# Designing a minibinder against a peptidase S9 domain protein

Our target is a peptidase S9 prolyl oligopeptidase catalytic domain-containing protein.

Target sequence: MGLRVTTTTQPCASTTSAAVFHRKQSWANWQSYYGENDIDLWMIPFFGASVYDDPAVYAKSSPITFIRNVKTPTLVLVGDRDGECPVPQSFEFWHALKTLGVETQFVVYPNEGHSIAQPEHRRDIIKRTIAWYNQHLR

Starting binder sequence: RRRRFQFRMSERDREDFRVSVEVLKDFGFELESASPSEVVLRDPKGRRAVLRASPDGSLYLILRGRVFRIAA

Folding the sequences together gives this model.
């Protein structure tokens, strides 16, 4: 199997809406993303400069900049060879939630790219996703 | 029953559907009704779960009034 699973436990006394964070929502930090992805030709036109010439425009647009506003329990799933949504992006998001005490689980699937294809991995994603929703919805 | 020609599920999509039903049953849901593209289950508290496949192979779970995409 070779799965990496990291779970944090939280005392939960508040009303929380469930959330699932799939790999395609793992663009957490545009500053680090610039050098991690393999599809970067769009970035200079979009941001107006490279990250090395204007790091501030990347930082202020990054979801991680507003991470303190995220309260929803979050399941983070990613393939270890994903070049479109690299693992470090998911790691940064998960680590921030862990730091802030938000309930979260991080799973990295070995030998998987942007689309998870192996039957064992697809079963695991389905199981974790349904469990997450069932556990966190009222 | 299968839908007409414009709605086809791959073997992968059918397996994802079957696994999703199995997982829901493991959480105590029991089958209430079934068709080729939709299964309705109910938990011990009477709450509904609806598992629905769309024509493009996407699989959705409707749980407690919320819609979630389970598989692509």
């Amino acid at each position: 199997m070779g799965l990496r699973v990291t779970t944090t436990t939280q005392p939960c006394a508040s009303t929380t809406s469930a959330a699932v964070f799939h790999r395609k929502q793992s663009w957490a930090n545009w500053q680090s993303y610039y050098g991690e992805n393999d599809i970067d030709l769009w970035m200079i036109p979009f941001f107006g400069a490279s990250v090395y010439d204007d790091p501030a425009v990347y930082a202020k647009s990054s979801p991680i900049t507003f991470i303190r506003n995220v309260k929803t329990p979050t399941l983070v799933l990613v393939g270890d060879r994903d070049g479109e949504c690299p693992v470090p992006q998911s790691f940064e998001f998960w680590h921030a939630l862990k730091t802030l005490g938000v309930e979260t689980q991080f799973v990295v699937y070995p030998n998987e790219g942007h689309s998870i294809a192996q039957p064992e991995h697809r079963r695991d994603i389905i199981k974790r996703t349904i469990a997450w929703y069932n556990q966190h919805l009222r | 029953r299968r839908r007409r020609f414009q709605f086809r599920m791959s073997e992968r999509d059918r397996e994802d559907f079957r696994v999703s039903v199995e997982v829901l049953k493991d959480f105590g849901f029991e089958l209430e009704s079934a068709s080729p593209s939709e299964v309705v289950l109910r938990d011990p508290k009477g709450r509904r779960a609806v598992l629905r496949a769309s024509p493009d192979g996407s699989l959705y779970l409707i749980l407690r009034g919320r819609v979630f995409r389970i598989a692509a």

Every structure here is computed, and every outcome comes from comparing predicted interfaces rather than from measurement.

## Strand 4 and the adjoining loop

Let's begin with tyrosine in place of Leu63, on the binder's strand 4. Following this mutation, the binder is predicted to bind about as tightly as the starting design. Leucine rests against the target's Tyr133, Asn134 and Leu137; tyrosine keeps only Leu137, and the neighboring binder Arg64 loses its hydrogen bonds. New contacts may compensate, including a backbone hydrogen bond from binder Arg69 to target Tyr133. We keep leucine.

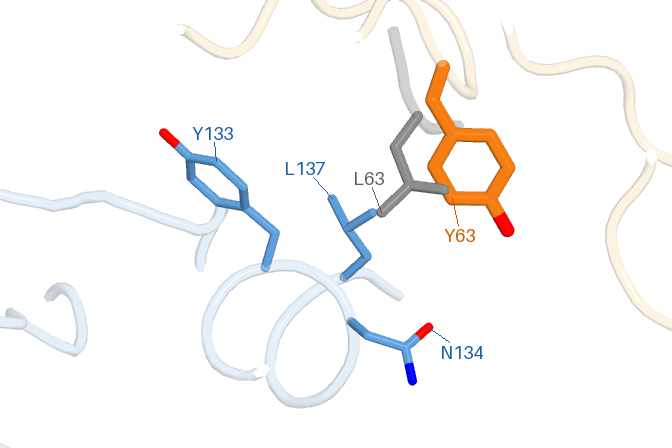
Tyrosine in place of Leu63 near target Tyr133, Asn134 and Leu137, with the old side chain gray, the new one orange and target residues blue. The close-ups each come from a single predicted structure, whose polar contacts are dashed; the text goes by what most predictions agree on, which may be fewer bonds.

Next door in the loop, the mutant with aspartate in place of Arg64 is predicted to perform on par with the best design so far. Arginine hydrogen-bonds to the target's Asn134 and the backbone of Leu137, while the shorter aspartate only grazes Leu137 and Arg138. Binder Arg47 picks up a hydrogen bond to Asn134, perhaps softening the loss. Arginine stays.

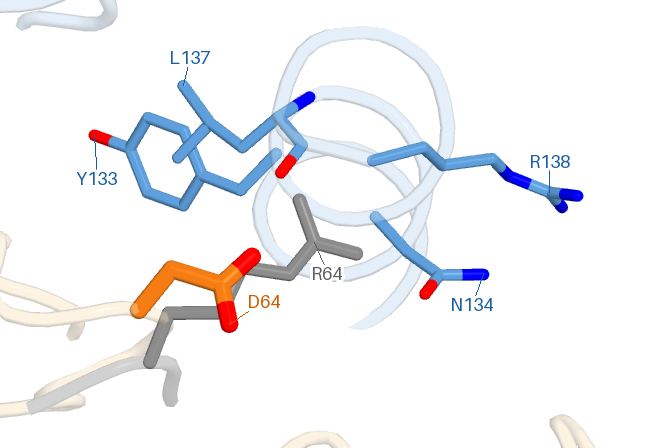
Aspartate in place of Arg64, with target Tyr133, Asn134, Leu137 and Arg138.

## Helix 1 and strand 5

Predicted binding with glutamine in place of Arg12, on the binder's helix, holds. Arginine lies against the target's Arg122, positive beside positive, and glutamine replaces that pairing with a hydrogen bond. It sounds attractive, but brings no clear gain, so we leave it behind.

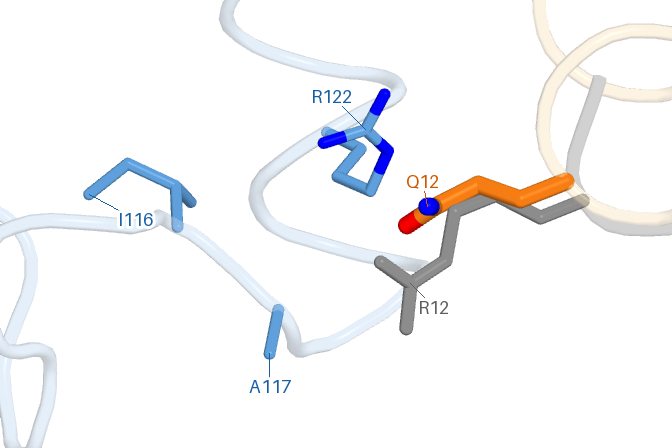
Glutamine in place of Arg12, with target Ile116, Ala117 and Arg122.

With tyrosine in place of Arg69, on strand 5, modelled binding is unaffected. Arginine merely brushes the target's His22 and Tyr133, and the ring is just as marginal against Thr129 and Tyr133. The design stays as it is.

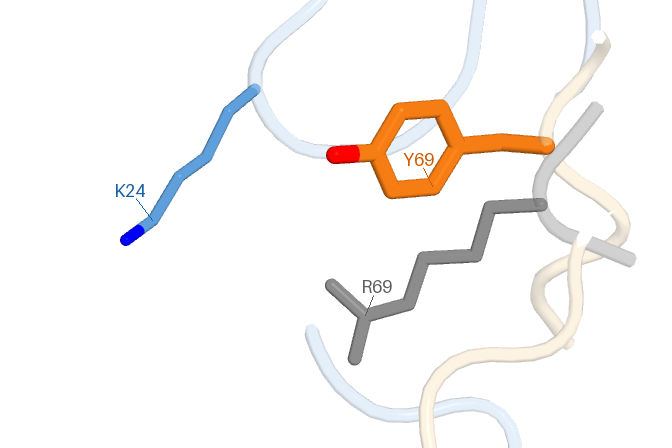
Tyrosine in place of Arg69, with target Lys24.

Back on the helix, following a change to glutamate in place of Leu24, the binder is expected to bind far less tightly. Leucine meets the target's Ile130, one hydrocarbon side chain against another. With glutamate, the complex can no longer be modelled with confidence, so we cannot describe new contacts. The likely problem is the cost of burying a charge against a nonpolar surface. We keep leucine.

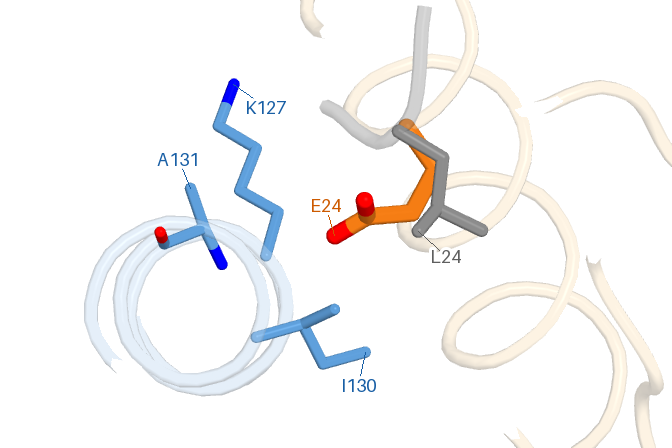
Glutamate in place of Leu24, with target Lys127, Ile130 and Ala131.

The mutant with tyrosine in place of Asp16, also on the helix, is predicted to perform worse than the best design so far. Aspartate forms a salt bridge with the target's Arg122 and leans on Ile126. Tyrosine touches both but cannot supply the negative charge, and binder Ile70 loses contact with Ile126. The missing salt bridge is the most plausible cause, and aspartate stays.

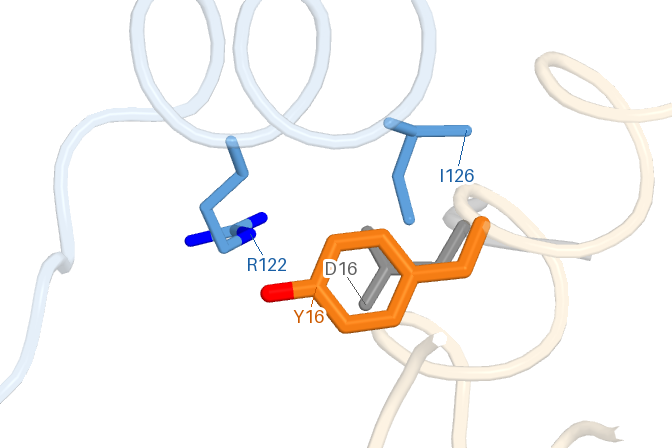
Tyrosine in place of Asp16, with target Arg122 and Ile126.

## The loops and strand 5

Computed binding with tyrosine in place of Phe29, in a binder loop, stays level. Phenylalanine only skims the target's Asn134, whereas the added hydroxyl hydrogen-bonds to it. Perhaps that bond is worth little more than the bonds to water it replaces. We retain phenylalanine.

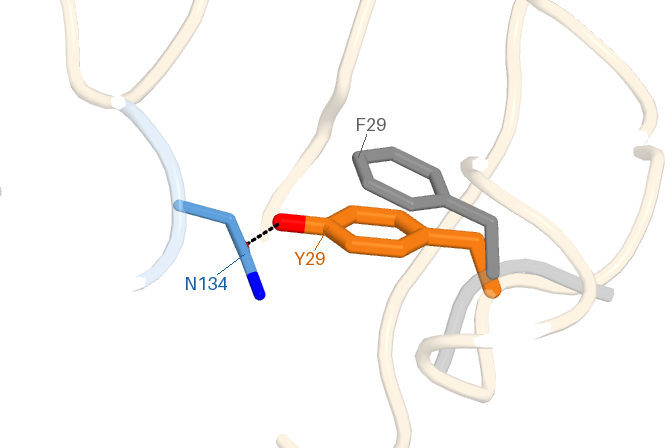
Tyrosine in place of Phe29, with target Asn134.

With phenylalanine in place of Ile70, on strand 5, predicted binding is worse. Isoleucine fits against the target's Ile126 and Tyr133. The ring instead meets Arg4 and Thr129, and the binder shifts its position on the target. Both side chains are hydrophobic, which suggests that size and shape matter here. Isoleucine stays.

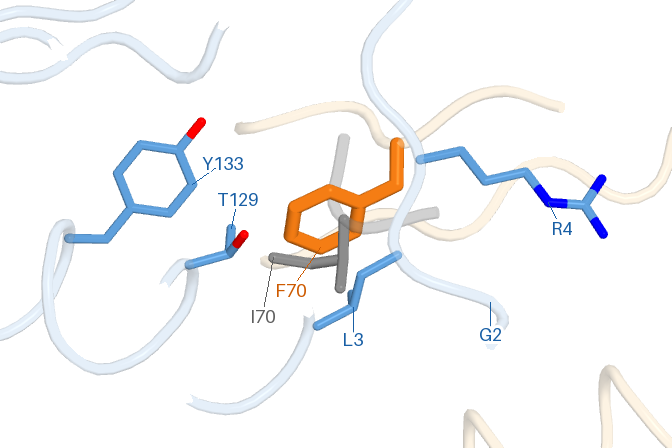
Phenylalanine in place of Ile70, with the old binder laid onto the new pose and target Arg4, Thr129 and Tyr133 among the residues drawn.

Following a change to methionine in place of Arg66, on the same strand, the binder should bind as tightly as before, according to the prediction. Arginine lies along the target's Leu137, while methionine makes only glancing contact there and with Ser17. A new salt bridge between binder Glu22 and target Arg123 comes with binder Arg18 approaching that same positive charge. With no net gain, we keep arginine.

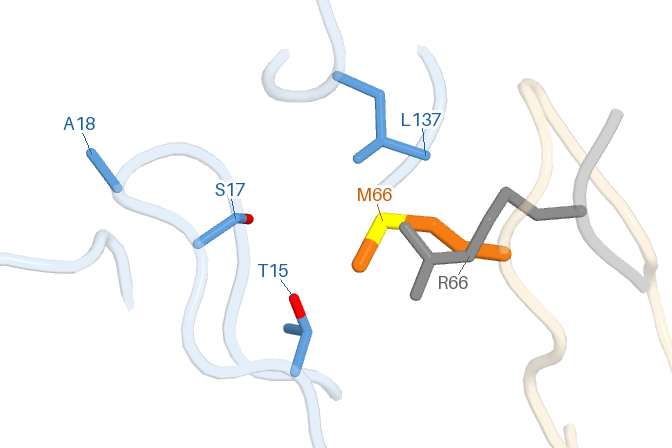
Methionine in place of Arg66, with target Thr15, Ser17, Ala18 and Leu137.

Returning to the loop, the mutant with histidine in place of Arg64 performs, in the model, on par with the best design so far. Histidine makes no lasting contact with the target, so arginine's hydrogen bonds to Asn134 and Leu137 disappear. Together with the aspartate mutant, this suggests those bonds are dispensable. We still have our starting design.

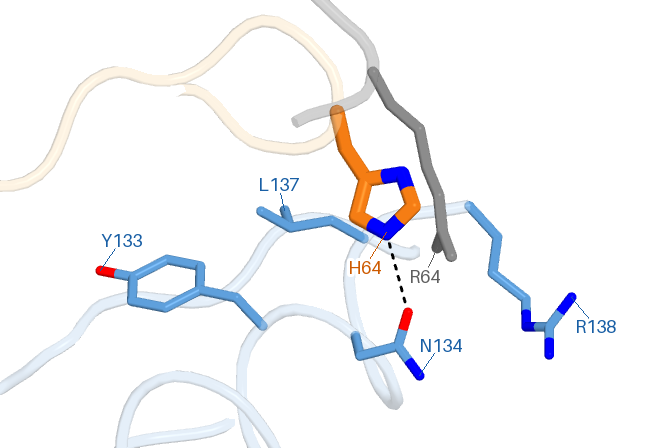
Histidine in place of Arg64, with target Tyr133, Asn134, Leu137 and Arg138.

## Helix 1 and strands 4 and 5

Predicted binding with alanine in place of Ser20, on the helix, improves. Both side chains only graze the target's Ile126 and Ile130. Around them, binder Phe27 gains contact with target Asn134, and binder Ile70 trades Ile126 for Thr129. These contacts do not settle the cause, but alanine favors a helix and removes a hydroxyl from beside two nonpolar residues, and either could help. We carry Ala20 forward in the new best design so far.

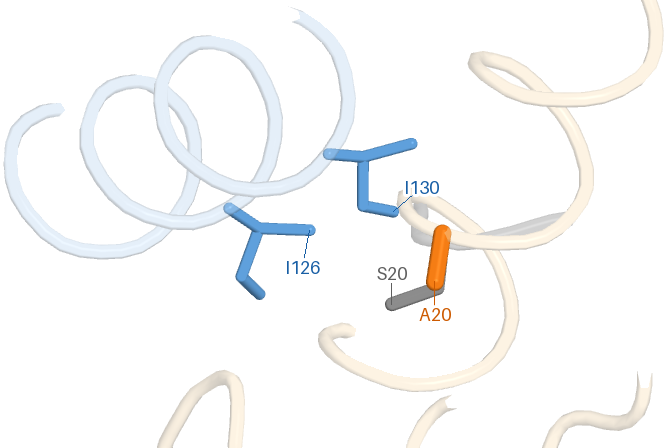
Alanine in place of Ser20, with target Ile126 and Ile130.

On that background, with tyrosine in place of Arg12, modelled binding is worse. Tyrosine removes the like-charge pairing with the target's Arg122, but finds no stable contact of its own. Remember that glutamine kept touching Arg122 and cost nothing. A flexible side chain that reaches this residue seems to matter more than its charge. Arginine stays.

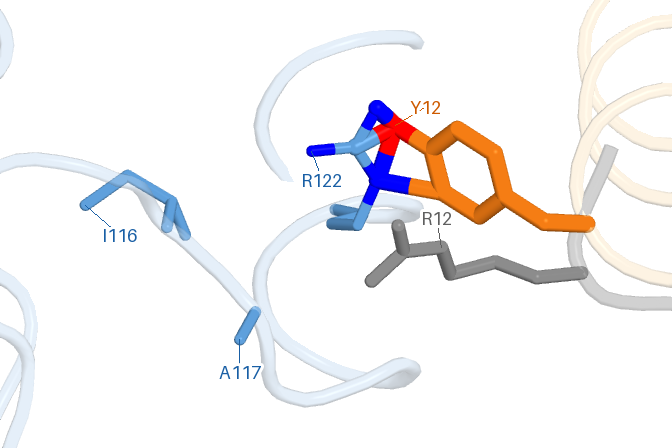
Tyrosine in place of Arg12, with target Ile116, Ala117 and Arg122.

Following a change to methionine in place of Leu63, on strand 4, the binder is expected to bind as tightly as the best design so far. Methionine preserves the nonpolar contacts with the target's Tyr133 and Leu137, giving up only Asn134. This position appears to accept several large hydrophobic side chains, and we stay with leucine.

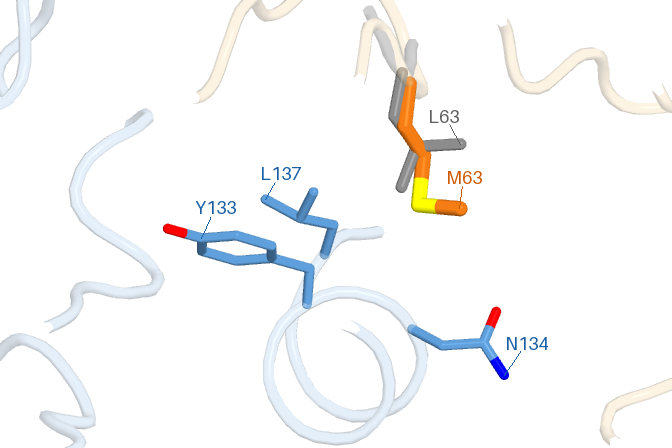
Methionine in place of Leu63, with target Tyr133, Asn134 and Leu137.

The mutant with isoleucine in place of Phe68, on strand 5, is predicted to perform better than the best design so far. Phenylalanine spans the target's Tyr133 and Leu137, whereas isoleucine keeps only Tyr133. Meanwhile, binder Phe27 exchanges contact with target Asn134 for Ile130. A smaller, beta-branched residue suits a strand and may let the nonpolar surfaces settle together more closely, though that is an inference. We carry Ile68 forward alongside Ala20.

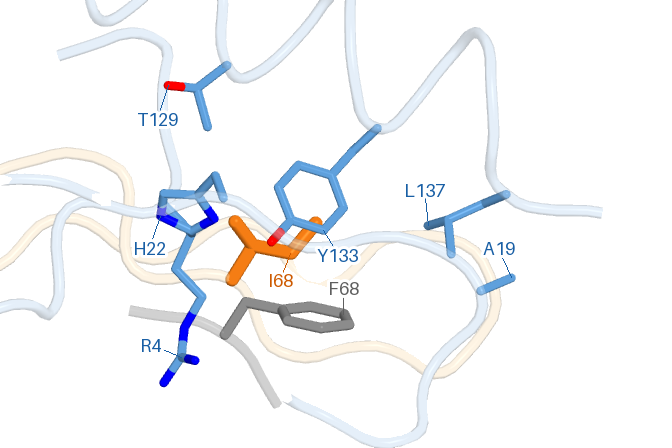
Isoleucine in place of Phe68, with target Arg4, Ala19, His22, Thr129, Tyr133 and Leu137.

## Loop positions and strand 5

Computed binding with histidine in place of Phe29 holds. Like phenylalanine, histidine just brushes the target's Asn134 from the binder's loop. Binder Arg47 gains a hydrogen bond to the backbone of target Arg138, while binder Leu63 loses touch with Asn134. Neither polar ring has helped here, so phenylalanine remains.

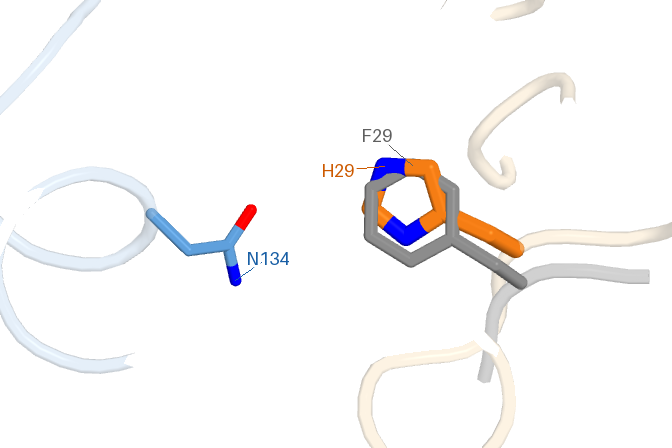
Histidine in place of Phe29, with target Asn134.

With arginine in place of Ala72, at the binder's C-terminus, predicted binding is unaffected. Alanine is only just within reach of the target's Arg122, and the longer side chain finds no consistent partner. We keep alanine.

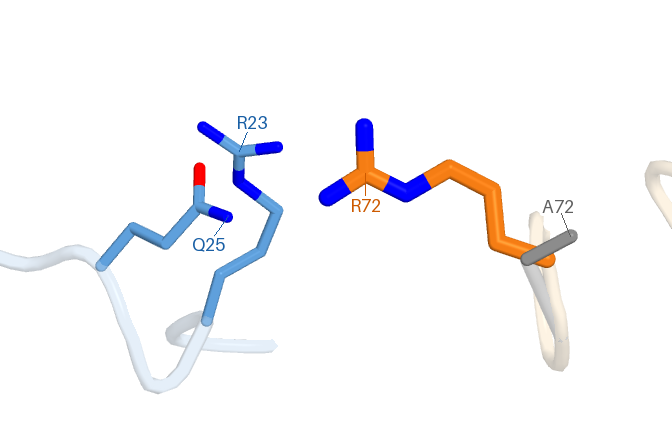
Arginine in place of Ala72, with target Arg23 and Gln25.

Following a change to asparagine in place of Ala72, the binder is expected to bind about as tightly as before. Asparagine also fails to engage the target, although binder Ala71 now meets target Ile126. The terminal side chain seems to contribute little, and alanine stays.

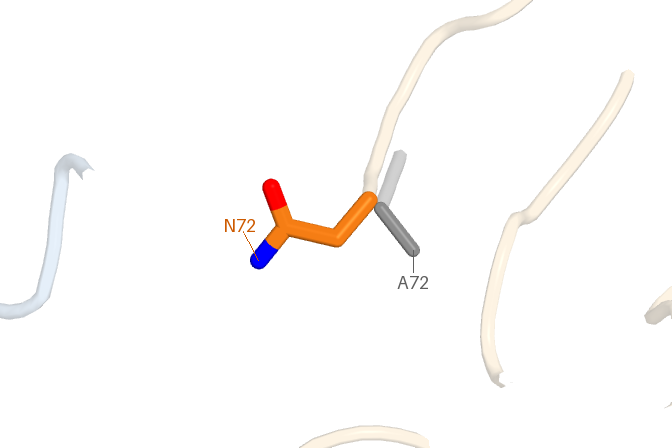
Asparagine in place of Ala72, with no target residue close enough to draw.

The mutant with leucine in place of Arg69, on strand 5, is predicted to perform on par with the best design so far. A faint contact with the target's His22 becomes a faint one with Thr129, while binder Ile70 swaps target Ile130 for Ile126. We do not adopt it.

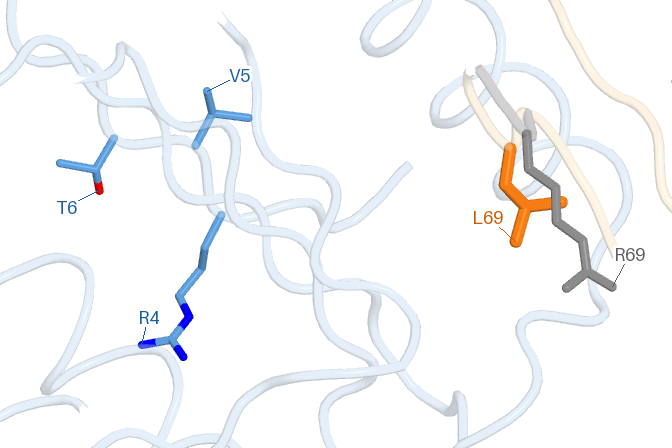
Leucine in place of Arg69, with target Arg4, Val5 and Thr6.

Modelled binding with isoleucine in place of Arg69 holds. Isoleucine skims the target's Arg23 instead of His22, and binder Leu61 and Leu63 lose contact with target Ile130 and Asn134, respectively. Nothing tried here engages the target firmly, which probably explains the tolerance. Arginine stays.

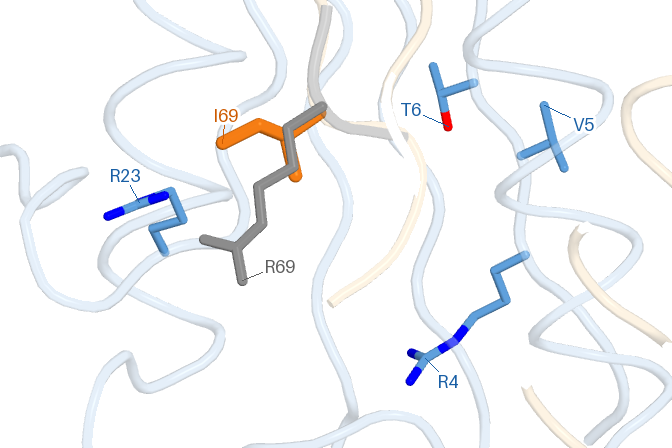
Isoleucine in place of Arg69, with target Arg4, Val5, Thr6 and Arg23.

## What this target wants from a binder

Our best design overall has alanine in place of Ser20 and isoleucine in place of Phe68. It is predicted to bind better than the starting design, and its interface is modelled with confidence.

Final binder sequence: RRRRFQFRMSERDREDFRVAVEVLKDFGFELESASPSEVVLRDPKGRRAVLRASPDGSLYLILRGRVIRIAA

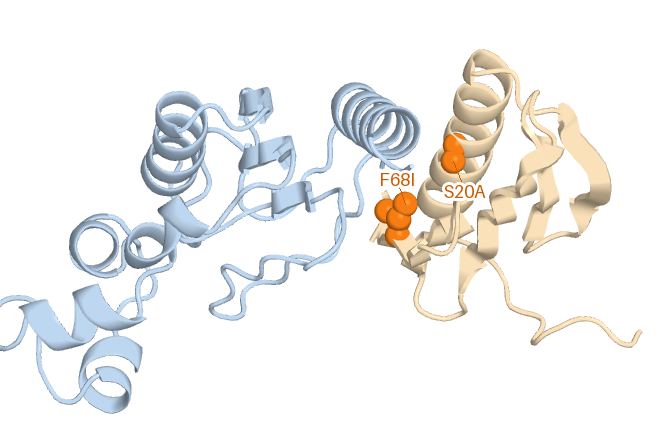
The whole final complex, with the target pale blue, the binder pale orange and the side chains that differ from the start as orange spheres.

The predictions favor nonpolar cover for the target's helical Ile126, Ile130 and Tyr133. The binder's helix supplies Val19, Val23, Leu24 and Phe27, and its strands supply Leu61, Leu63, Ile68 and Ile70. Of these, positions 19, 23, 27 and 61 were never varied, so their roles rest on contacts alone. Alanine is favored over serine at binder position 20, and isoleucine over phenylalanine at both 68 and 70.

Beside that patch, the predictions favor acidic partners for the target's arginines: binder Asp16 for Arg122 and, though untested, Glu15 for Arg123. Binder position 12 does best with a flexible side chain that reaches Arg122, either arginine or glutamine. Binder positions 29, 63, 64, 66, 69 and 72 tolerate the mutations tried, without gaining from them.

Above all, the predictions argue against an acidic residue at binder position 24, facing the target's Ile130. They also disfavor giving up the salt bridge at 16, or putting a bulky ring at 12 or 70.